# Substitutions in a nanobody against a nucleotidyltransferase domain protein

The starting design is a 116-residue nanobody that sits against a mostly helical patch of its target, a polymerase beta nucleotidyltransferase domain-containing protein.

Target sequence: MSVEGISELKETAVAYQAAVQFPALNDPRYPVHRVARSLDPYLRVIVERFQPERIILFGSYAYGQPDEHSDFDLLIIRRNIISEKASNMEIAGAFWDVPGQRPSFTILSKTPERIADRLAVKSPFYEEILGKGLEVYVAS

Starting design: EVQLVESGGGLVQAGGSLRLFCAASGFTDDDYDAAWLRQAPGKRREWVALINSDGDTAYADSVKDRFTISRDNAKNTVSLQMNSLKPEDTAIYFCARQDSDGQTLWGQGTQVTVSS

A model of the two together, with the target as the first chain:
């Protein structure tokens, strides 16, 4: 690790002491733990700007074998959105405030009511996400 | 190698308008997201507007309803129409693109100064 890399890591650690934390990213059972620092600042942007109820990581970084081309797949459960597409676009836009190389994301915004509807009909997609995904954030 | 060059910046009175352009050189395809960001003196760079490859858009709250991002794939350009400009819009404006491989290209920036 270079001197420049050590300085950048120290600066990031100080910022985390003052901000919301995402300890689930460090669980070694989930592939995301190897790249937690790449995802963490984006989760912070989502929480601080959009105040979601829950964020769930799904896909290869939760229960697969990610590679350098894999997306971070996020289910973002949020109230009072005008539309799911508009919410996804707002979040994607805000990610540009994070400095450095931006990873690829798939962003799915849903209201709690919409999630409940999908589970009531036993949607395999949402059952997998909520059953196997990594819950990286829950509002208090 | 693709390079992005901004133009259209300058000095304008409050309430006025400017249109910024971002031209790409070299061979590109249309499968990219494009953004405008700005950095005012003494402040962090902030996102202003986003347009994705399908033409969907989003804006920061501070510029919503005053700024419009658009793209012209035939000319390989992205533009930002800025109306009802305020002194707090004074900043260096940067365009950026992220391609489908996740690679980000940045322009060098163009100064916009809004006088009261």
């Amino acid at each position: 690790m270079s001197v420049e890399g050590i300085s950048e890591l120290k600066e990031t650690a100080v910022a985390y002491q003052a901000a919301v934390q995402f300890p689930a990213l460090n669980d070694p059972r989930y592939p995301v733990h190897r790249v937690a620092r790449s995802l963490d600042p984006y989760l912070r942007v989502i929480v601080e700007r959009f105040q979601p109820e829950r964020i769930i990581l799904f896909g290869s970084y939760a229960y697969g074998q990610p590679d350098e081309h894999s997306d971070f797949d996020l289910l973002i459960i949020r109230r009072n959105i005008i539309s799911e597409k508009a919410s996804n676009m707002e979040i994607a836009g805000a990610f540009w405030d994070v400095p450095g190389q931006r990873p690829s994301f798939t962003i799915l915004s849903k209201t709690p009511e919409r999630i409940a509807d999908r589970l009531a009909v036993k949607s395999p997609f949402y059952e997998e996400i909520l059953g196997k995904g990594l819950e990286v954030y829950v509002a208090s | 190698e693709v390079q992005l060059v901004e133009s259209g910046g300058g000095l304008v009175q409050a309430g006025g308008s400017l249109r910024l352009f971002c031209a790409a050189s070299g061979f590109t395809d249309d499968d990219y997201d494009a953004a405008w960001l700005r950095q005012a003196p003494g402040k962090r760079r902030e996102w202003v507007a986003l347009i994705n490859s399908d033409g969907d858009t989003a804006y920061a709250d501070s510029v919503k309803d005053r700024f419009t991002i658009s793209r012209d794939n035939a000319k390989n350009t992205v533009s930002l129409q800025m109306n009802s400009l305020k002194p707090e819009d004074t900043a260096i404006y940067f365009c950026a693109r992220q391609d489908s491989d996740g690679q980000t290209l940045w322009g060098q920036g163009t100064q916009v100064t809004v006088s009261s």

Numbering runs sequentially along each chain, not by an antibody scheme. Binder residues A35, L37, W47, A96, Q98, T104 and W106 surround target W96, while L50, N52, D56 and A58 of CDR2 cover target M89. Salt bridges join binder D56 to target K85 and binder K64 to target E90.

Every structure and change in binding here comes from computation, not measurement. Each mutant is built on and compared with the current lead, initially the starting design.

## T104E

Problem: Is the T104E mutant predicted to bind more strongly or more weakly than the current lead?

Solution: More strongly. In CDR3, threonine rests against target W96, whereas glutamate forms a salt bridge with R102 in a target loop. Pairing opposite charges probably outweighs the lost contact. T104E is carried forward.

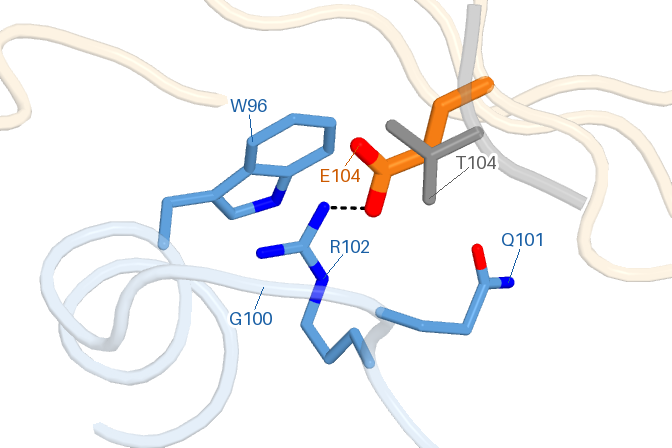
T104E, with the old side chain gray, the new one orange and target W96, G100, Q101 and R102 blue. Here and below, any dashes link polar atoms that lie close in one sampled model; the text follows the consensus of the predictions, so the two can differ.

## A58L

Problem: Is A58L a neutral change for predicted binding?

Solution: No, it is highly detrimental. This CDR2 alanine lies against target M89, and with leucine the binder has no reliable placement. The likely cause is too little room beside the helix. Alanine stays.

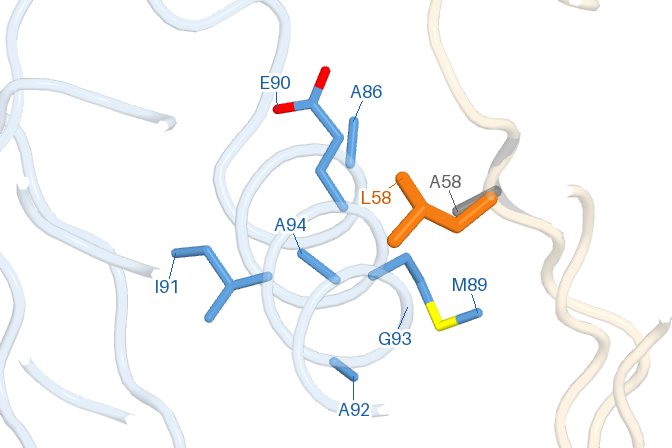
A58L overlaid on the earlier design's pose, with target residues including A86, M89, E90 and G93.

## A58V

Problem: What is the expected affinity change for the A58V mutant?

Solution: A large decrease. Valine touches target E90 as well as M89, but binder W47 loses target W96 and binder L50 loses target G93. Even this modest enlargement seems to push neighbors off the helix, and it is dropped.

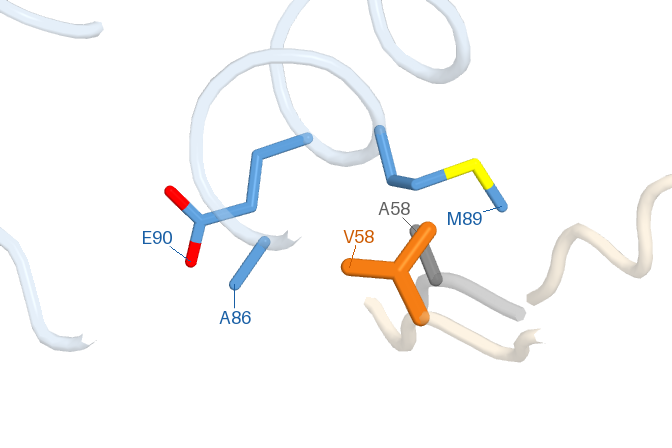
A58V with target A86, M89 and E90.

## A58W

Problem: Is the A58W mutant predicted to be a stronger binder than the current lead?

Solution: No, far weaker. Replacing the methyl group beside target M89 with an indole leaves no dependable model of the complex. Together with leucine and valine, this suggests a tight size limit, and the current lead keeps A58.

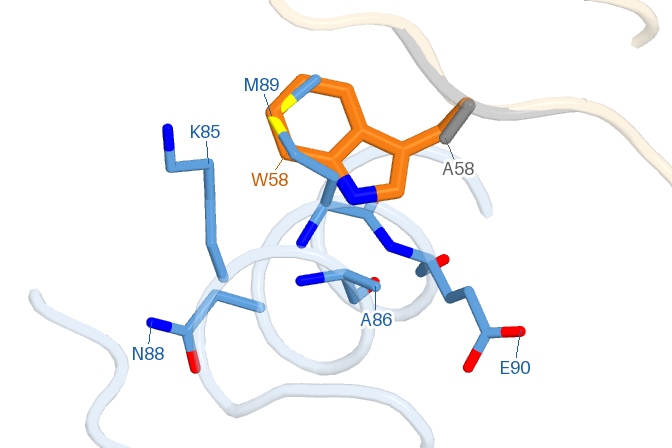
A58W overlaid on the earlier design's pose, with target K85, A86, N88, M89 and E90.

## Q98D

Problem: What does Q98D do to the modelled interaction with the target?

Solution: It loosens it greatly. The CDR3 glutamine leans on target W96, while the aspartate mutant cannot be placed with confidence. Aspartate may be too short to cover the ring, and its charge costly to shield from water. It is not adopted.

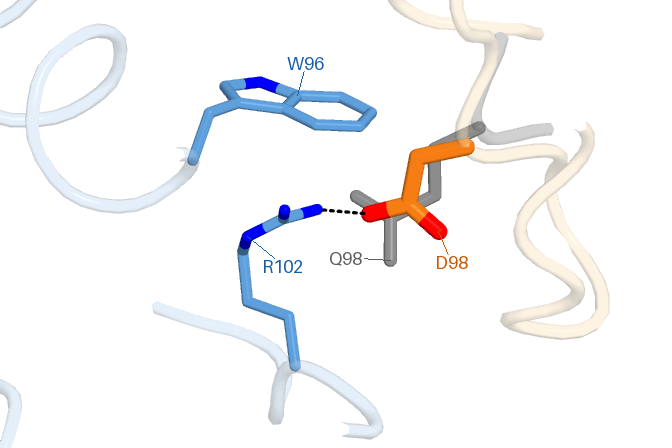
Q98D with target W96 and R102.

## D56W

Problem: Is the D56W mutant expected to be a stronger or weaker binder than the current lead?

Solution: Weaker. Both side chains at this CDR2 position touch target K85 and M89, but only aspartate makes a salt bridge with the lysine. A broad aromatic surface apparently cannot replace that pairing, so D56 remains.

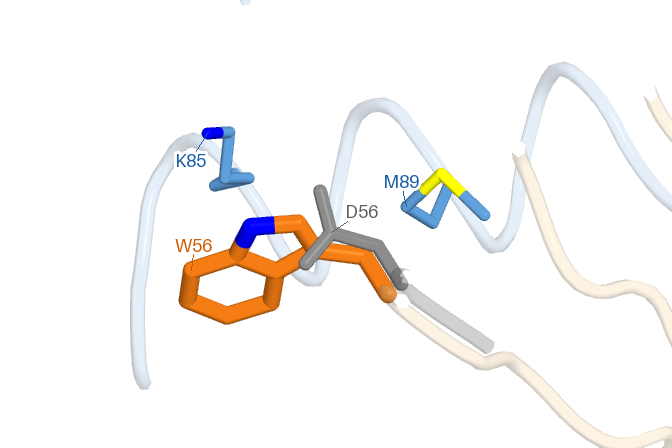
D56W with target K85 and M89.

## Q98R

Problem: Is Q98R neutral as far as computed binding goes?

Solution: No, it is beneficial. Arginine keeps glutamine's contact with target W96, lies along target R102 and hydrogen bonds to its backbone. Binder E104 also gains contact with target W96. The two arginines bring positive charges close together, but the added contacts, and perhaps E104's negative charge, appear to compensate. The current lead becomes Q98R/T104E.

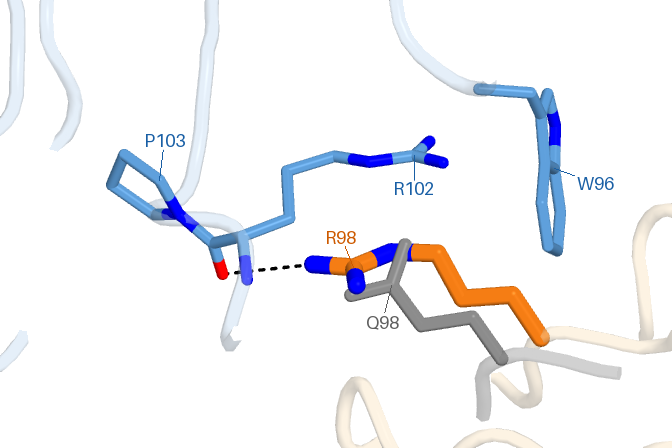
Q98R with target W96, R102 and P103.

## G102N

Problem: What affinity change is expected for the G102N mutant?

Solution: None to speak of. In the current lead this CDR3 glycine has no lasting contact with the target, and asparagine adds a hydrogen bond to target S104. That bond may merely replace one to water. Glycine is retained.

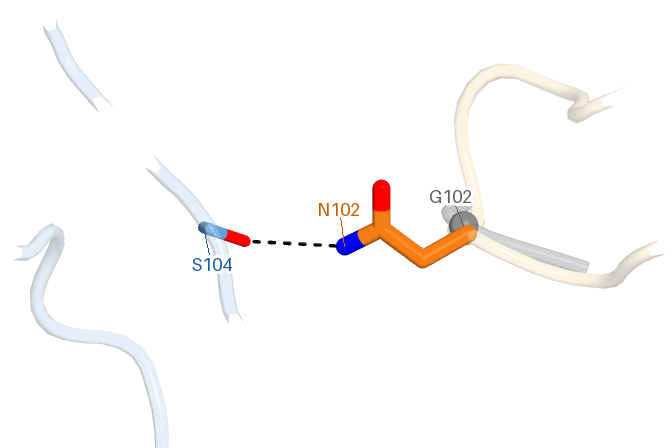
G102N with target S104.

## D56E

Problem: Is the D56E mutant predicted to bind more strongly than the current lead?

Solution: No, more weakly. Glutamate touches target K85 and M89 and keeps the salt bridge, so the contacts do not explain the loss. Taken with D56W, it suggests that both charge and short length matter. Aspartate stays.

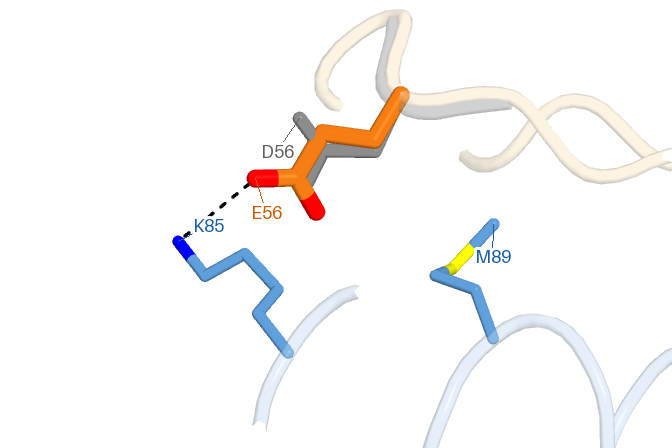
D56E with target K85 and M89.

## A96T

Problem: What does A96T do to the predicted interaction?

Solution: It loosens it sharply. Threonine at this CDR3 position meets target W96 as alanine does, but binder E104 loses its contact with that tryptophan. A branched side chain may crowd the ring out of position. The substitution is discarded.

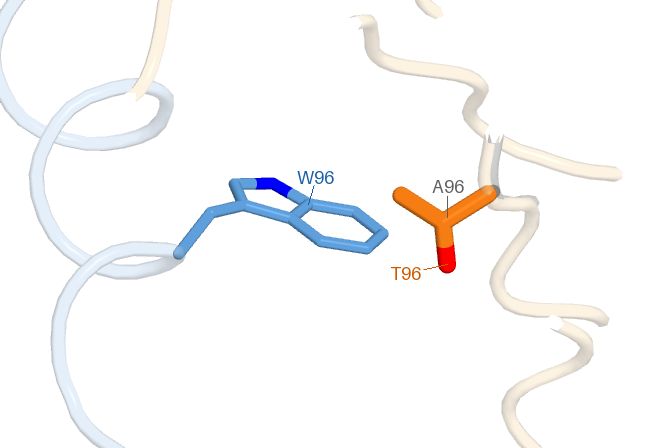
A96T with target W96.

## T57N

Problem: Is the T57N mutant modelled as a stronger or weaker binder than the current lead?

Solution: Neither, it is about on par. Both side chains at this CDR2 position only graze target M89, so exchanging one small polar group for another probably alters little. The current lead keeps threonine.

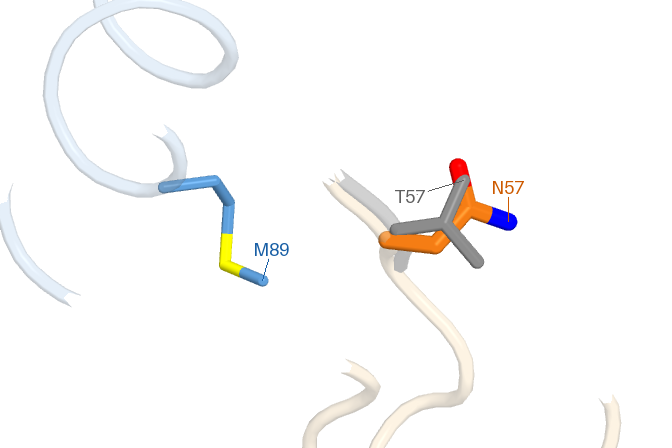
T57N with target M89.

## A96V

Problem: Is A96V a neutral change for expected binding?

Solution: No, it is very detrimental. Valine still touches target W96, but binder E104 and W106 both lose contact with it. Valine is shaped like threonine without being polar, which points to branched bulk as their shared problem. A96 remains.

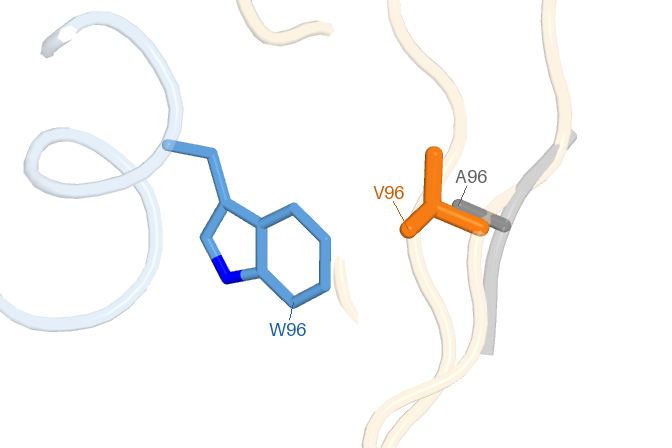
A96V with target W96.

## A35V

Problem: What is the expected affinity change for the A35V mutant?

Solution: An increase. Like alanine, valine in CDR1 sits against target W96. Binder W47 loses contact with that ring, but binder R98 gains hydrogen bonds to target S104 and the backbone of target P103. Valine may fill spare room on this side of the tryptophan, settling CDR3 against the target loop. The current lead becomes A35V/Q98R/T104E.

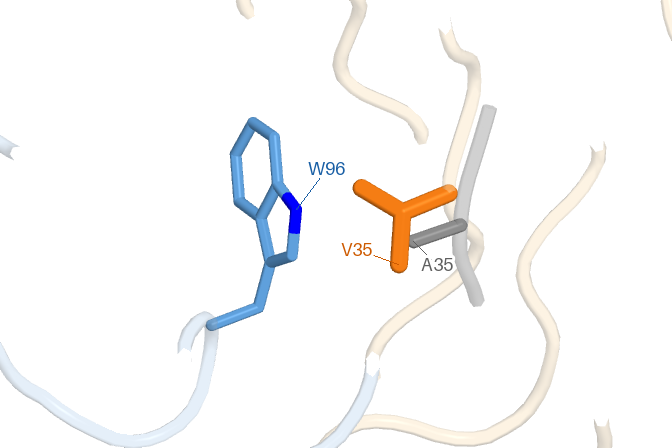
A35V with target W96.

## L50Y

Problem: Is the L50Y mutant computed to be a stronger binder than the current lead?

Solution: No, much weaker. Tyrosine keeps this CDR2 leucine's contacts with target M89, A92 and G93 and also reaches W96. However, binder R98 loses its hydrogen bonds to target P103 and S104, and binder E104 its salt bridge to target R102. The larger ring plausibly disturbs the seating of CDR3. Leucine stays.

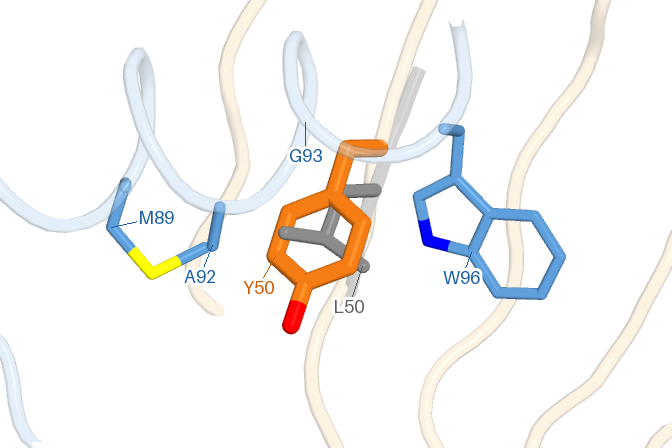
L50Y with target M89, A92, G93 and W96.

## E104T

Problem: What does E104T do to the modelled interaction?

Solution: It loosens it. The restored threonine still touches target W96 but cannot form the salt bridge with target R102. Binder A58 also loses contact with target E90, and binder R98 its hydrogen bond to target S104. The charge pair seems to remain valuable alongside V35 and R98, and E104 is kept.

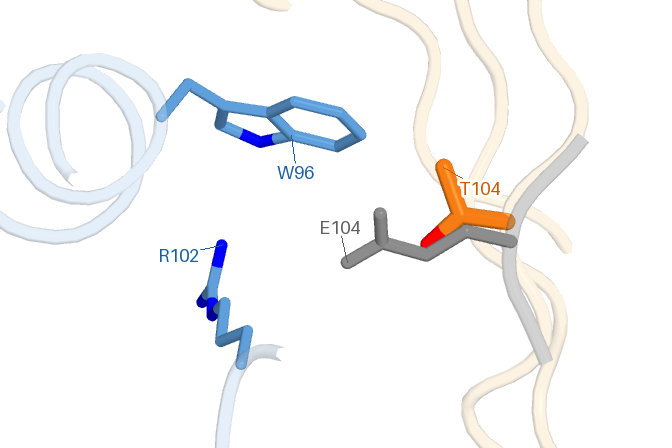
E104T with target W96 and R102.

## The final design and what the target wants

The best design overall is A35V/Q98R/T104E. It is predicted to bind far better than the starting design, with a confidently modelled interface.

Final sequence: EVQLVESGGGLVQAGGSLRLFCAASGFTDDDYDAVWLRQAPGKRREWVALINSDGDTAYADSVKDRFTISRDNAKNTVSLQMNSLKPEDTAIYFCARRDSDGQELWGQGTQVTVSS

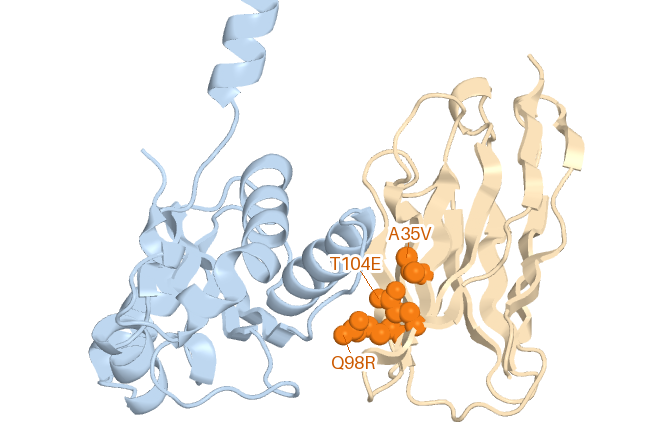
The whole final complex, with the target pale blue, the binder pale orange and side chains that differ from the start as orange spheres.

The predictions favor a close fit around target W96, built from binder V35, L37, A96, R98, E104 and W106. Valine is preferred to alanine at binder position 35, while position 96 does best as alanine. Toward the target's R102 to S104 loop, they favor a long hydrogen bond donor, arginine, at binder position 98, and glutamate at 104 to pair with target R102.

Along the helix carrying target M89, the preferred binder residues are leucine at 50, alanine at 58 and a short acid, aspartate, at 56 facing target K85. Binder W47, N52 and K64 also contact this helix, though no mutant tests them.

The predictions argue against extra bulk at binder positions 58 and 96, tyrosine at 50, aspartate at 98, larger side chains at 56 and giving up the acid at 104. Asparagine at 57 or 102 brings no predicted gain. A new contact is best judged together with what happens to the contacts around it.